Side-chain substitutions in a minibinder against a bacterial SRPBCC protein

The target was a bacterial SRPBCC family protein.

Target sequence: MRQHEFTVDLPHSARRLWALFQRYDLWKEYAPAVLDVEIVYPGDAEGNGLLRRVVYPLPLGRRGESFELVKNVRANQGYDYVMLRTGLSGSMTLEPLGPNRTRLRFRETFHMTKPWLRWLEGPIYRFINKKNEESMRGAAAWLSAHLEFRPDLIDPS

Starting minibinder sequence: MEEELKEYLKKVIKASIEKAQKLIDSDDPEEKKEFNVLAEAAILIFYVINGDLSKINLKKLKKYKSPEDMAENPSDFKKEVFKED

All structures and binding effects described here, however plausible, were computed rather than measured.

The binder substitution Asn50Arg left predicted stability about unchanged. Asn50, in helix 2, had no steady target contact. Arginine formed a salt bridge with the target's Glu38 but also approached its Arg53, so attraction and repulsion may have cancelled. The starting design remained the parent sequence.

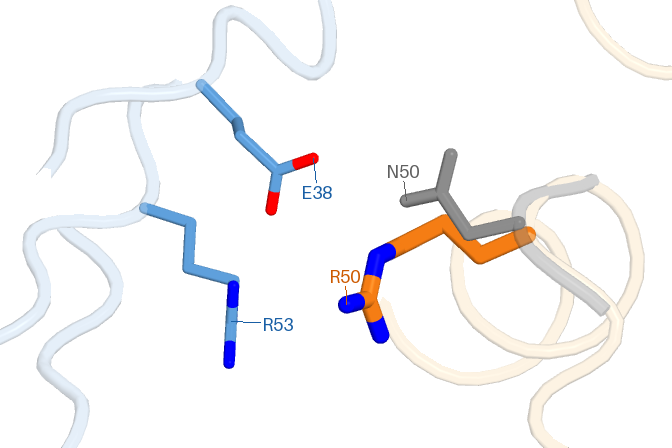
Asn50Arg beside the target's Glu38 and Arg53, with the old side chain gray, the new one orange and target residues blue. Here and below, any dashes link polar atoms that lie close in one sampled model; some don't hold up in repeat predictions, and the text doesn't count them.

Ala39Gly was predicted to stabilize the complex. Ala39, in helix 2, had rested against the target's Leu84, which glycine hardly reached. The binder's Ile43 now packed there, although its Ile17 lost contact with the target's Gly49. Removing the methyl group may have let the helix settle differently against the leucine. This variant became the parent sequence.

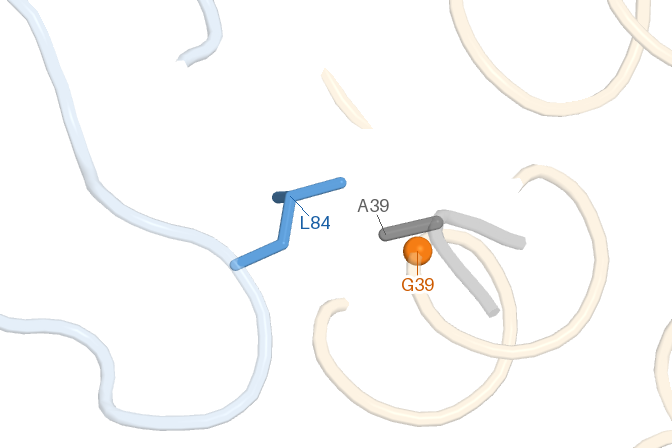
Ala39Gly and the target's Leu84.

With Ile43Ser, the modelled interface deteriorated sharply, and the binder could not be placed reliably. Ile43 had reached from helix 2 to the target's Phe67, Leu84 and Arg85. A small, polar serine probably could not cover this largely nonpolar patch.

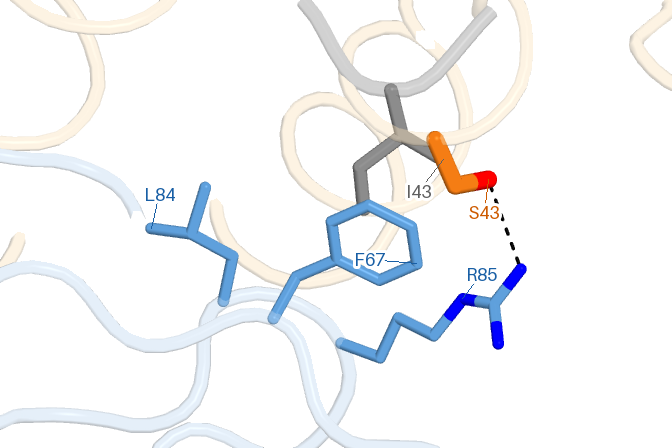
Ile43Ser with the target's Phe67, Leu84 and Arg85.

Gln21His/Ile43Leu/Tyr47Trp had a strongly negative predicted effect and gave no trustworthy binding mode. In the parent sequence, Gln21 touched the target's Gly49, while Tyr47 packed on its Phe67 and hydrogen-bonded to its Glu65. Leucine's different branching or tryptophan's bulk may have fitted poorly around Phe67, but the substitutions could not be judged separately.

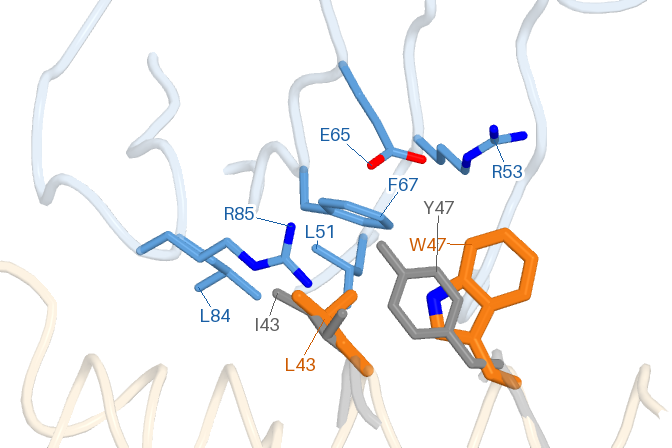
Ile43Leu and Tyr47Trp near the target's Glu65, Phe67, Leu84 and Arg85.

Tyr47Glu was expected to be a stronger binder. This helix 2 position gave up its hydrogen bond to the target's Glu65 and its packing on Phe67, and formed a salt bridge with the target's Arg85. That pairing apparently outweighed both the losses and the like charge of Glu65 nearby. The substitution was carried forward.

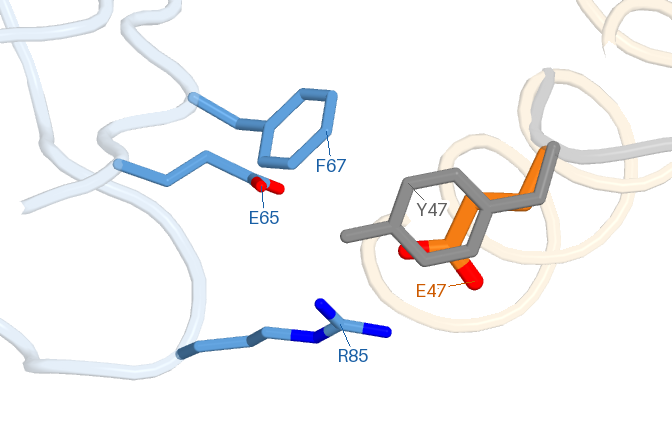
Tyr47Glu among the target's Glu65, Phe67 and Arg85.

For Gln21His/Ile24Val/Glu31Asp, the predicted effect was roughly neutral. In helix 1, His21 touched the target's Asn48 as well as Gly49, and Val24 preserved isoleucine's contacts with the target's Leu69, Lys71 and Val82, suggesting that a smaller nonpolar residue could serve. Position 31 made no lasting contact in either form. The binder's Glu18 gained packing on the target's Tyr41, while its Glu47 lost both the salt bridge and the like-charge contact. The parent sequence was kept.

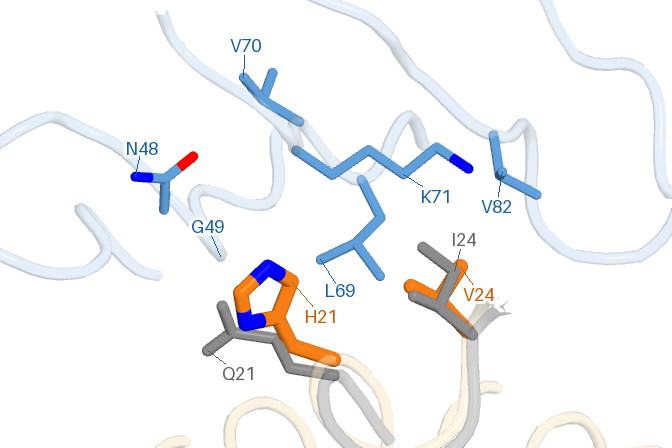
Ile24Val and Gln21His with the target's Asn48, Gly49, Leu69, Lys71 and Val82.

Lys78Arg was predicted to destabilize the complex. Lys78, in helix 5, had made no consistent target contact, whereas arginine came close to the target's Arg85. Repulsion between the positive charges was a likely cause, even though the binder's Glu47 no longer sat near the target's Glu65.

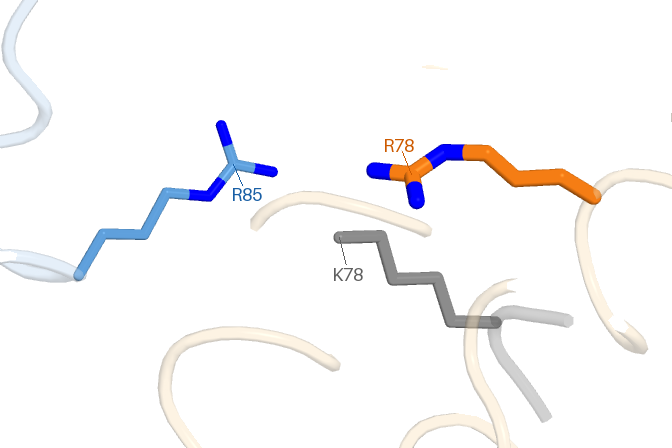
Lys78Arg and the target's Arg85, with the old binder laid onto the new pose.

The modelled interface improved with Ser16Phe/Gln21His/Phe46Tyr. In helix 2, Tyr46 retained phenylalanine's packing on the target's Glu38, Val40 and Phe67, added contact with its Arg53, and hydrogen-bonded to Glu38. Position 16 stayed off the target. His21 again reached the target's Asn48, and the binder's Glu18 again packed on Tyr41, but both contacts had appeared earlier without a net gain. The tyrosine hydroxyl was therefore a plausible contributor, though it was not tested alone. All three substitutions entered the parent sequence.

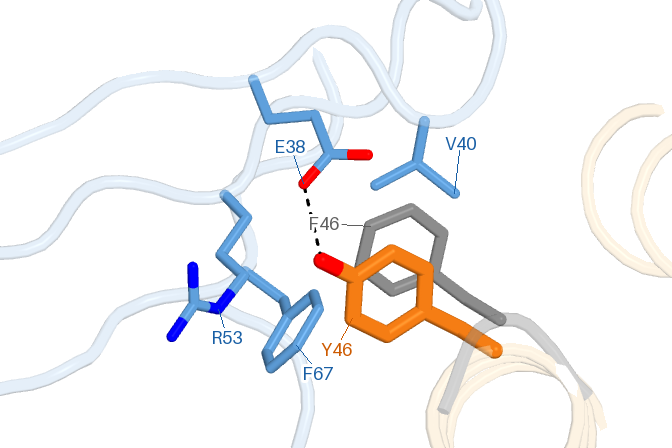
Phe46Tyr with the target's Glu38, Val40, Arg53 and Phe67.

Ile24Asn was expected to be a much weaker binder. Asparagine hydrogen-bonded to the target's Lys71 and still packed against it, but lost the target's Leu69 and Val82. The binder's Tyr46 also stopped packing on the target's Glu38. A hydrogen bond seemed a poor exchange for covering those nonpolar side chains.

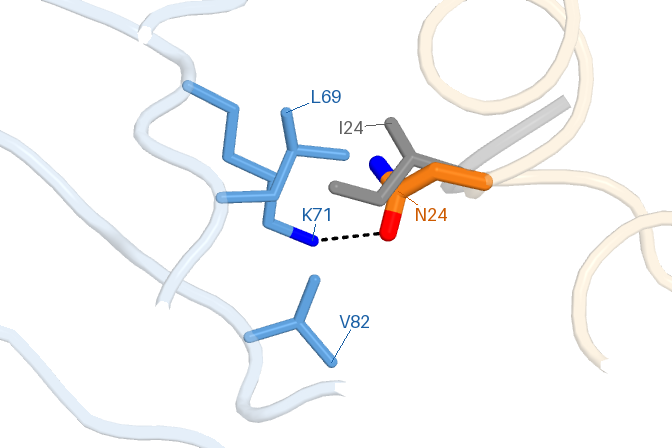
Ile24Asn beside the target's Leu69, Lys71 and Val82.

Ile13Val/Ile24Glu/Glu47Asp was predicted to destabilize the complex severely, leaving the binder's position uncertain. The substitutions shortened the side chain on the target's Val40, put a charge where it had Leu69 and Val82, and shortened the acid paired with its Arg85. Given the asparagine result, Glu24 was a reasonable suspect, but any of them could have contributed.

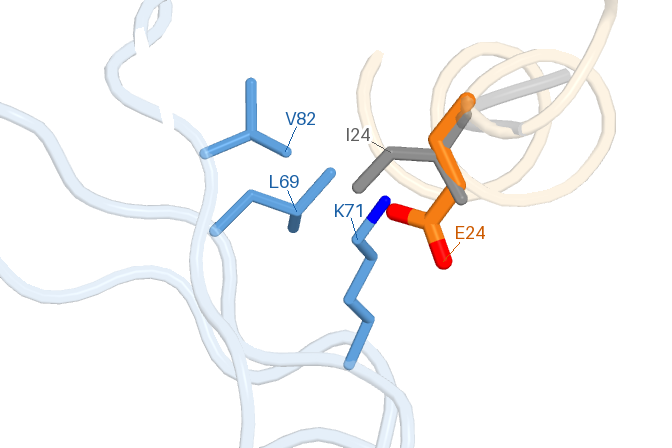
Ile24Glu with the target's Leu69, Lys71 and Val82.

The predicted effect of Ile24Gln was strongly negative. Of isoleucine's partners on the target, glutamine kept only Lys71, and the binder's Tyr46 again lost its packing on the target's Glu38. A longer amide did not restore contact with Leu69 or Val82, reinforcing the inference that position 24 needed a nonpolar side chain.

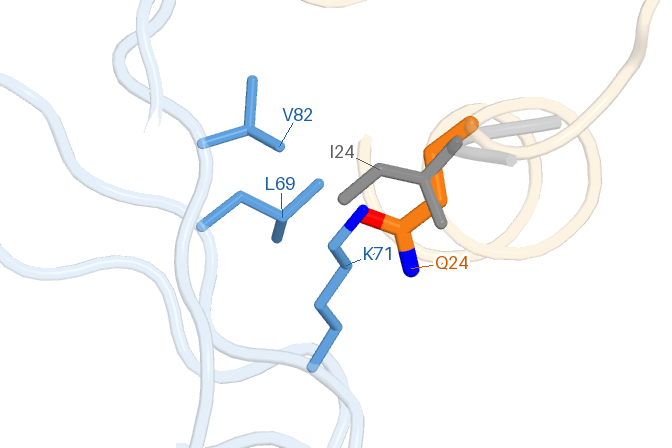
Ile24Gln and the target's Leu69, Lys71 and Val82.

Lys14Leu/Asp25Trp/Tyr46Trp made the modelled interface deteriorate greatly, with no dependable placement of the binder. Lys14 had lain against the target's Tyr41, and Asp25, in the loop after helix 1, had formed a salt bridge with its Lys71. Tryptophan could not supply that charge, and at position 46 it may have been too bulky. Individual effects remained unresolved.

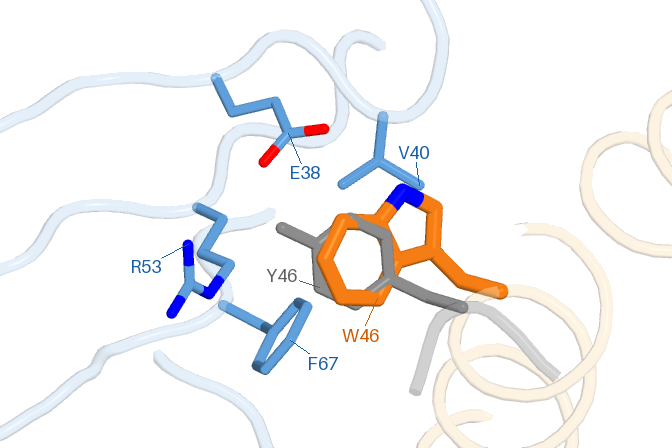
Tyr46Trp near the target's Glu38, Val40, Arg53 and Phe67.

Ile13Phe was expected to bind far more weakly. The ring, in helix 1, kept isoleucine's contact with the target's Val40 and also reached its Leu51. However, the binder's Glu40 lost its packing and salt bridge with the target's Arg85. The extra bulk may have disturbed how helix 2 sat, so added local contact was no guarantee of a better fit.

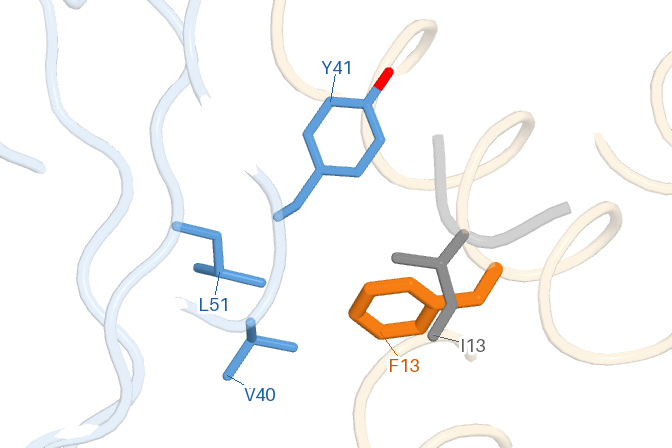
Ile13Phe with the target's Val40, Tyr41 and Leu51.

Ile17Pro/Ile43Leu/Glu47Leu had a large negative predicted effect and yielded no convincing complex. Ile17 had packed on the target's Tyr41 and Leu51, and proline, lacking a backbone NH, may have distorted helix 1. Leu47 could not form the salt bridge to the target's Arg85, and Leu43 reshaped a packing contact, so proline could not take the blame alone.

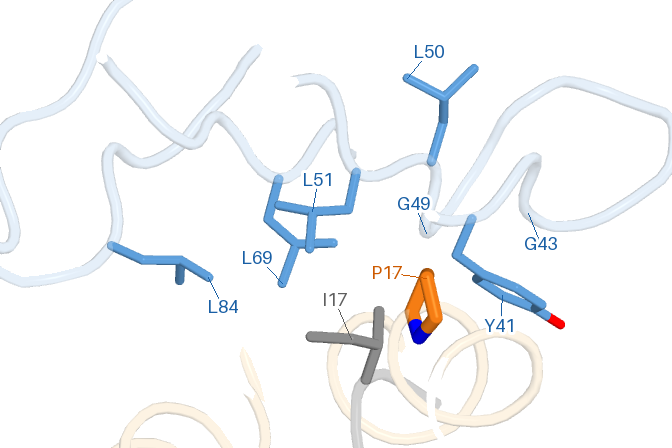
Ile17Pro near the target's Tyr41, Gly49 and Leu51, with the variant laid onto the earlier design's pose.

Glu18Asp was predicted to destabilize the complex. From helix 1, glutamate had both hydrogen-bonded to and packed on the target's Tyr41, while aspartate only grazed it. Since the charge was unchanged, reach was probably what mattered.

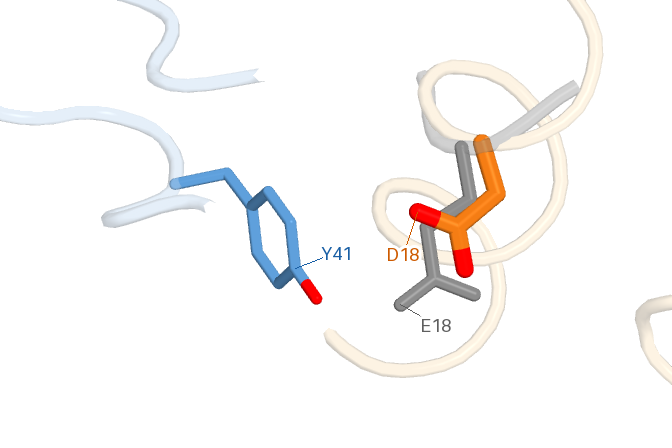
Glu18Asp and the target's Tyr41.

With Lys14Arg/Glu40Lys/Tyr46Arg, the modelled interface deteriorated. Arg14 still packed on the target's Tyr41. Lys40 stayed against the target's Arg85 but lost glutamate's salt bridge. Arg46 paired with the target's Glu38 and kept most of tyrosine's packing, yet brought positive charge near its Arg53. Placing basic residues beside these arginines may have cost more than the new pairing offered.

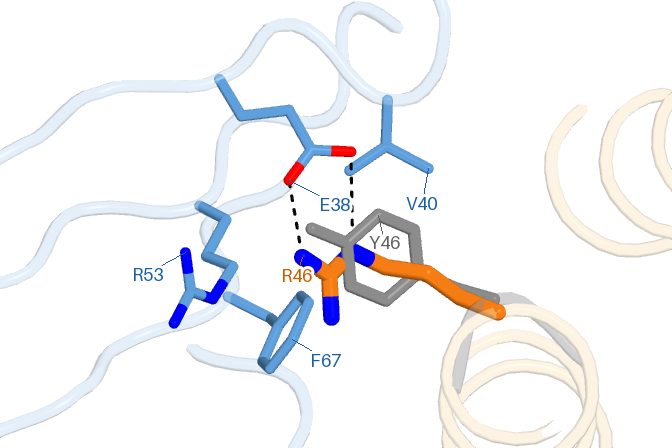
Tyr46Arg among the target's Glu38, Val40, Arg53 and Phe67.

Asp25Glu/Phe35Thr/Ile43Phe was expected to be a much weaker binder, and its pose shifted. Glu25 kept the salt bridge to the target's Lys71. In helix 2, Phe35 had covered the target's Leu69, Val82 and Leu84, but threonine only brushed Leu84. Phe43 stayed on the target's Phe67 while trading Leu84 and Arg85 for Val40 and Arg53. Despite new contacts elsewhere, the binder's Glu18 and Ile24 lost the target's Tyr41 and Lys71, respectively. Uncovering the patch around Leu84 may have driven the shift.

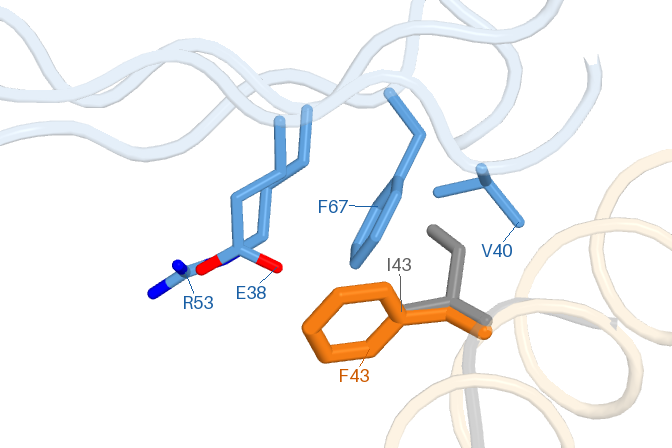
Ile43Phe with the target's Glu38, Val40, Arg53 and Phe67, the old binder laid onto the new pose.

The best design combined Ser16Phe/Gln21His/Ala39Gly/Phe46Tyr/Tyr47Glu. It had a confidently modelled interface and was predicted to bind far more strongly than the starting design.

Final minibinder sequence: MEEELKEYLKKVIKAFIEKAHKLIDSDDPEEKKEFNVLGEAAILIYEVINGDLSKINLKKLKKYKSPEDMAENPSDFKKEVFKED

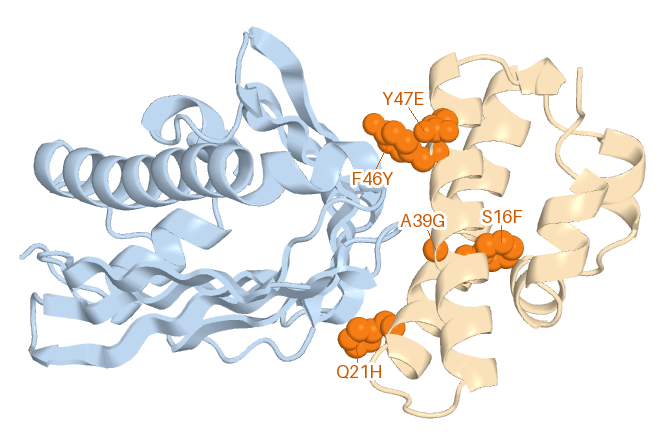
The final complex, with the target pale blue, the binder pale orange and side chains that differ from the start as orange spheres.

Against this target, the predictions favored well-fitted nonpolar side chains on the exposed strands and the adjoining loop. On the binder, that meant Ile13 on the target's Val40, Ile17 on its Tyr41 and Leu51, isoleucine or perhaps valine at 24 on its Leu69 and Val82, and Phe35 and Ile43 around its Leu84, with a small Gly39 between them. Support for Ile17 and Phe35 came only from their contacts and from combined substitutions.

Around that core, the favored binder had Tyr46 hydrogen-bonding to the target's Glu38, a long Glu18 reaching its Tyr41, an acid at 25 for its Lys71, and Glu40 and Glu47 for its Arg85. The predictions argued against polar residues at binder positions 24 and 43, extra bulk at 13, a shorter acid at 18, and positive charge near the target's Arg85.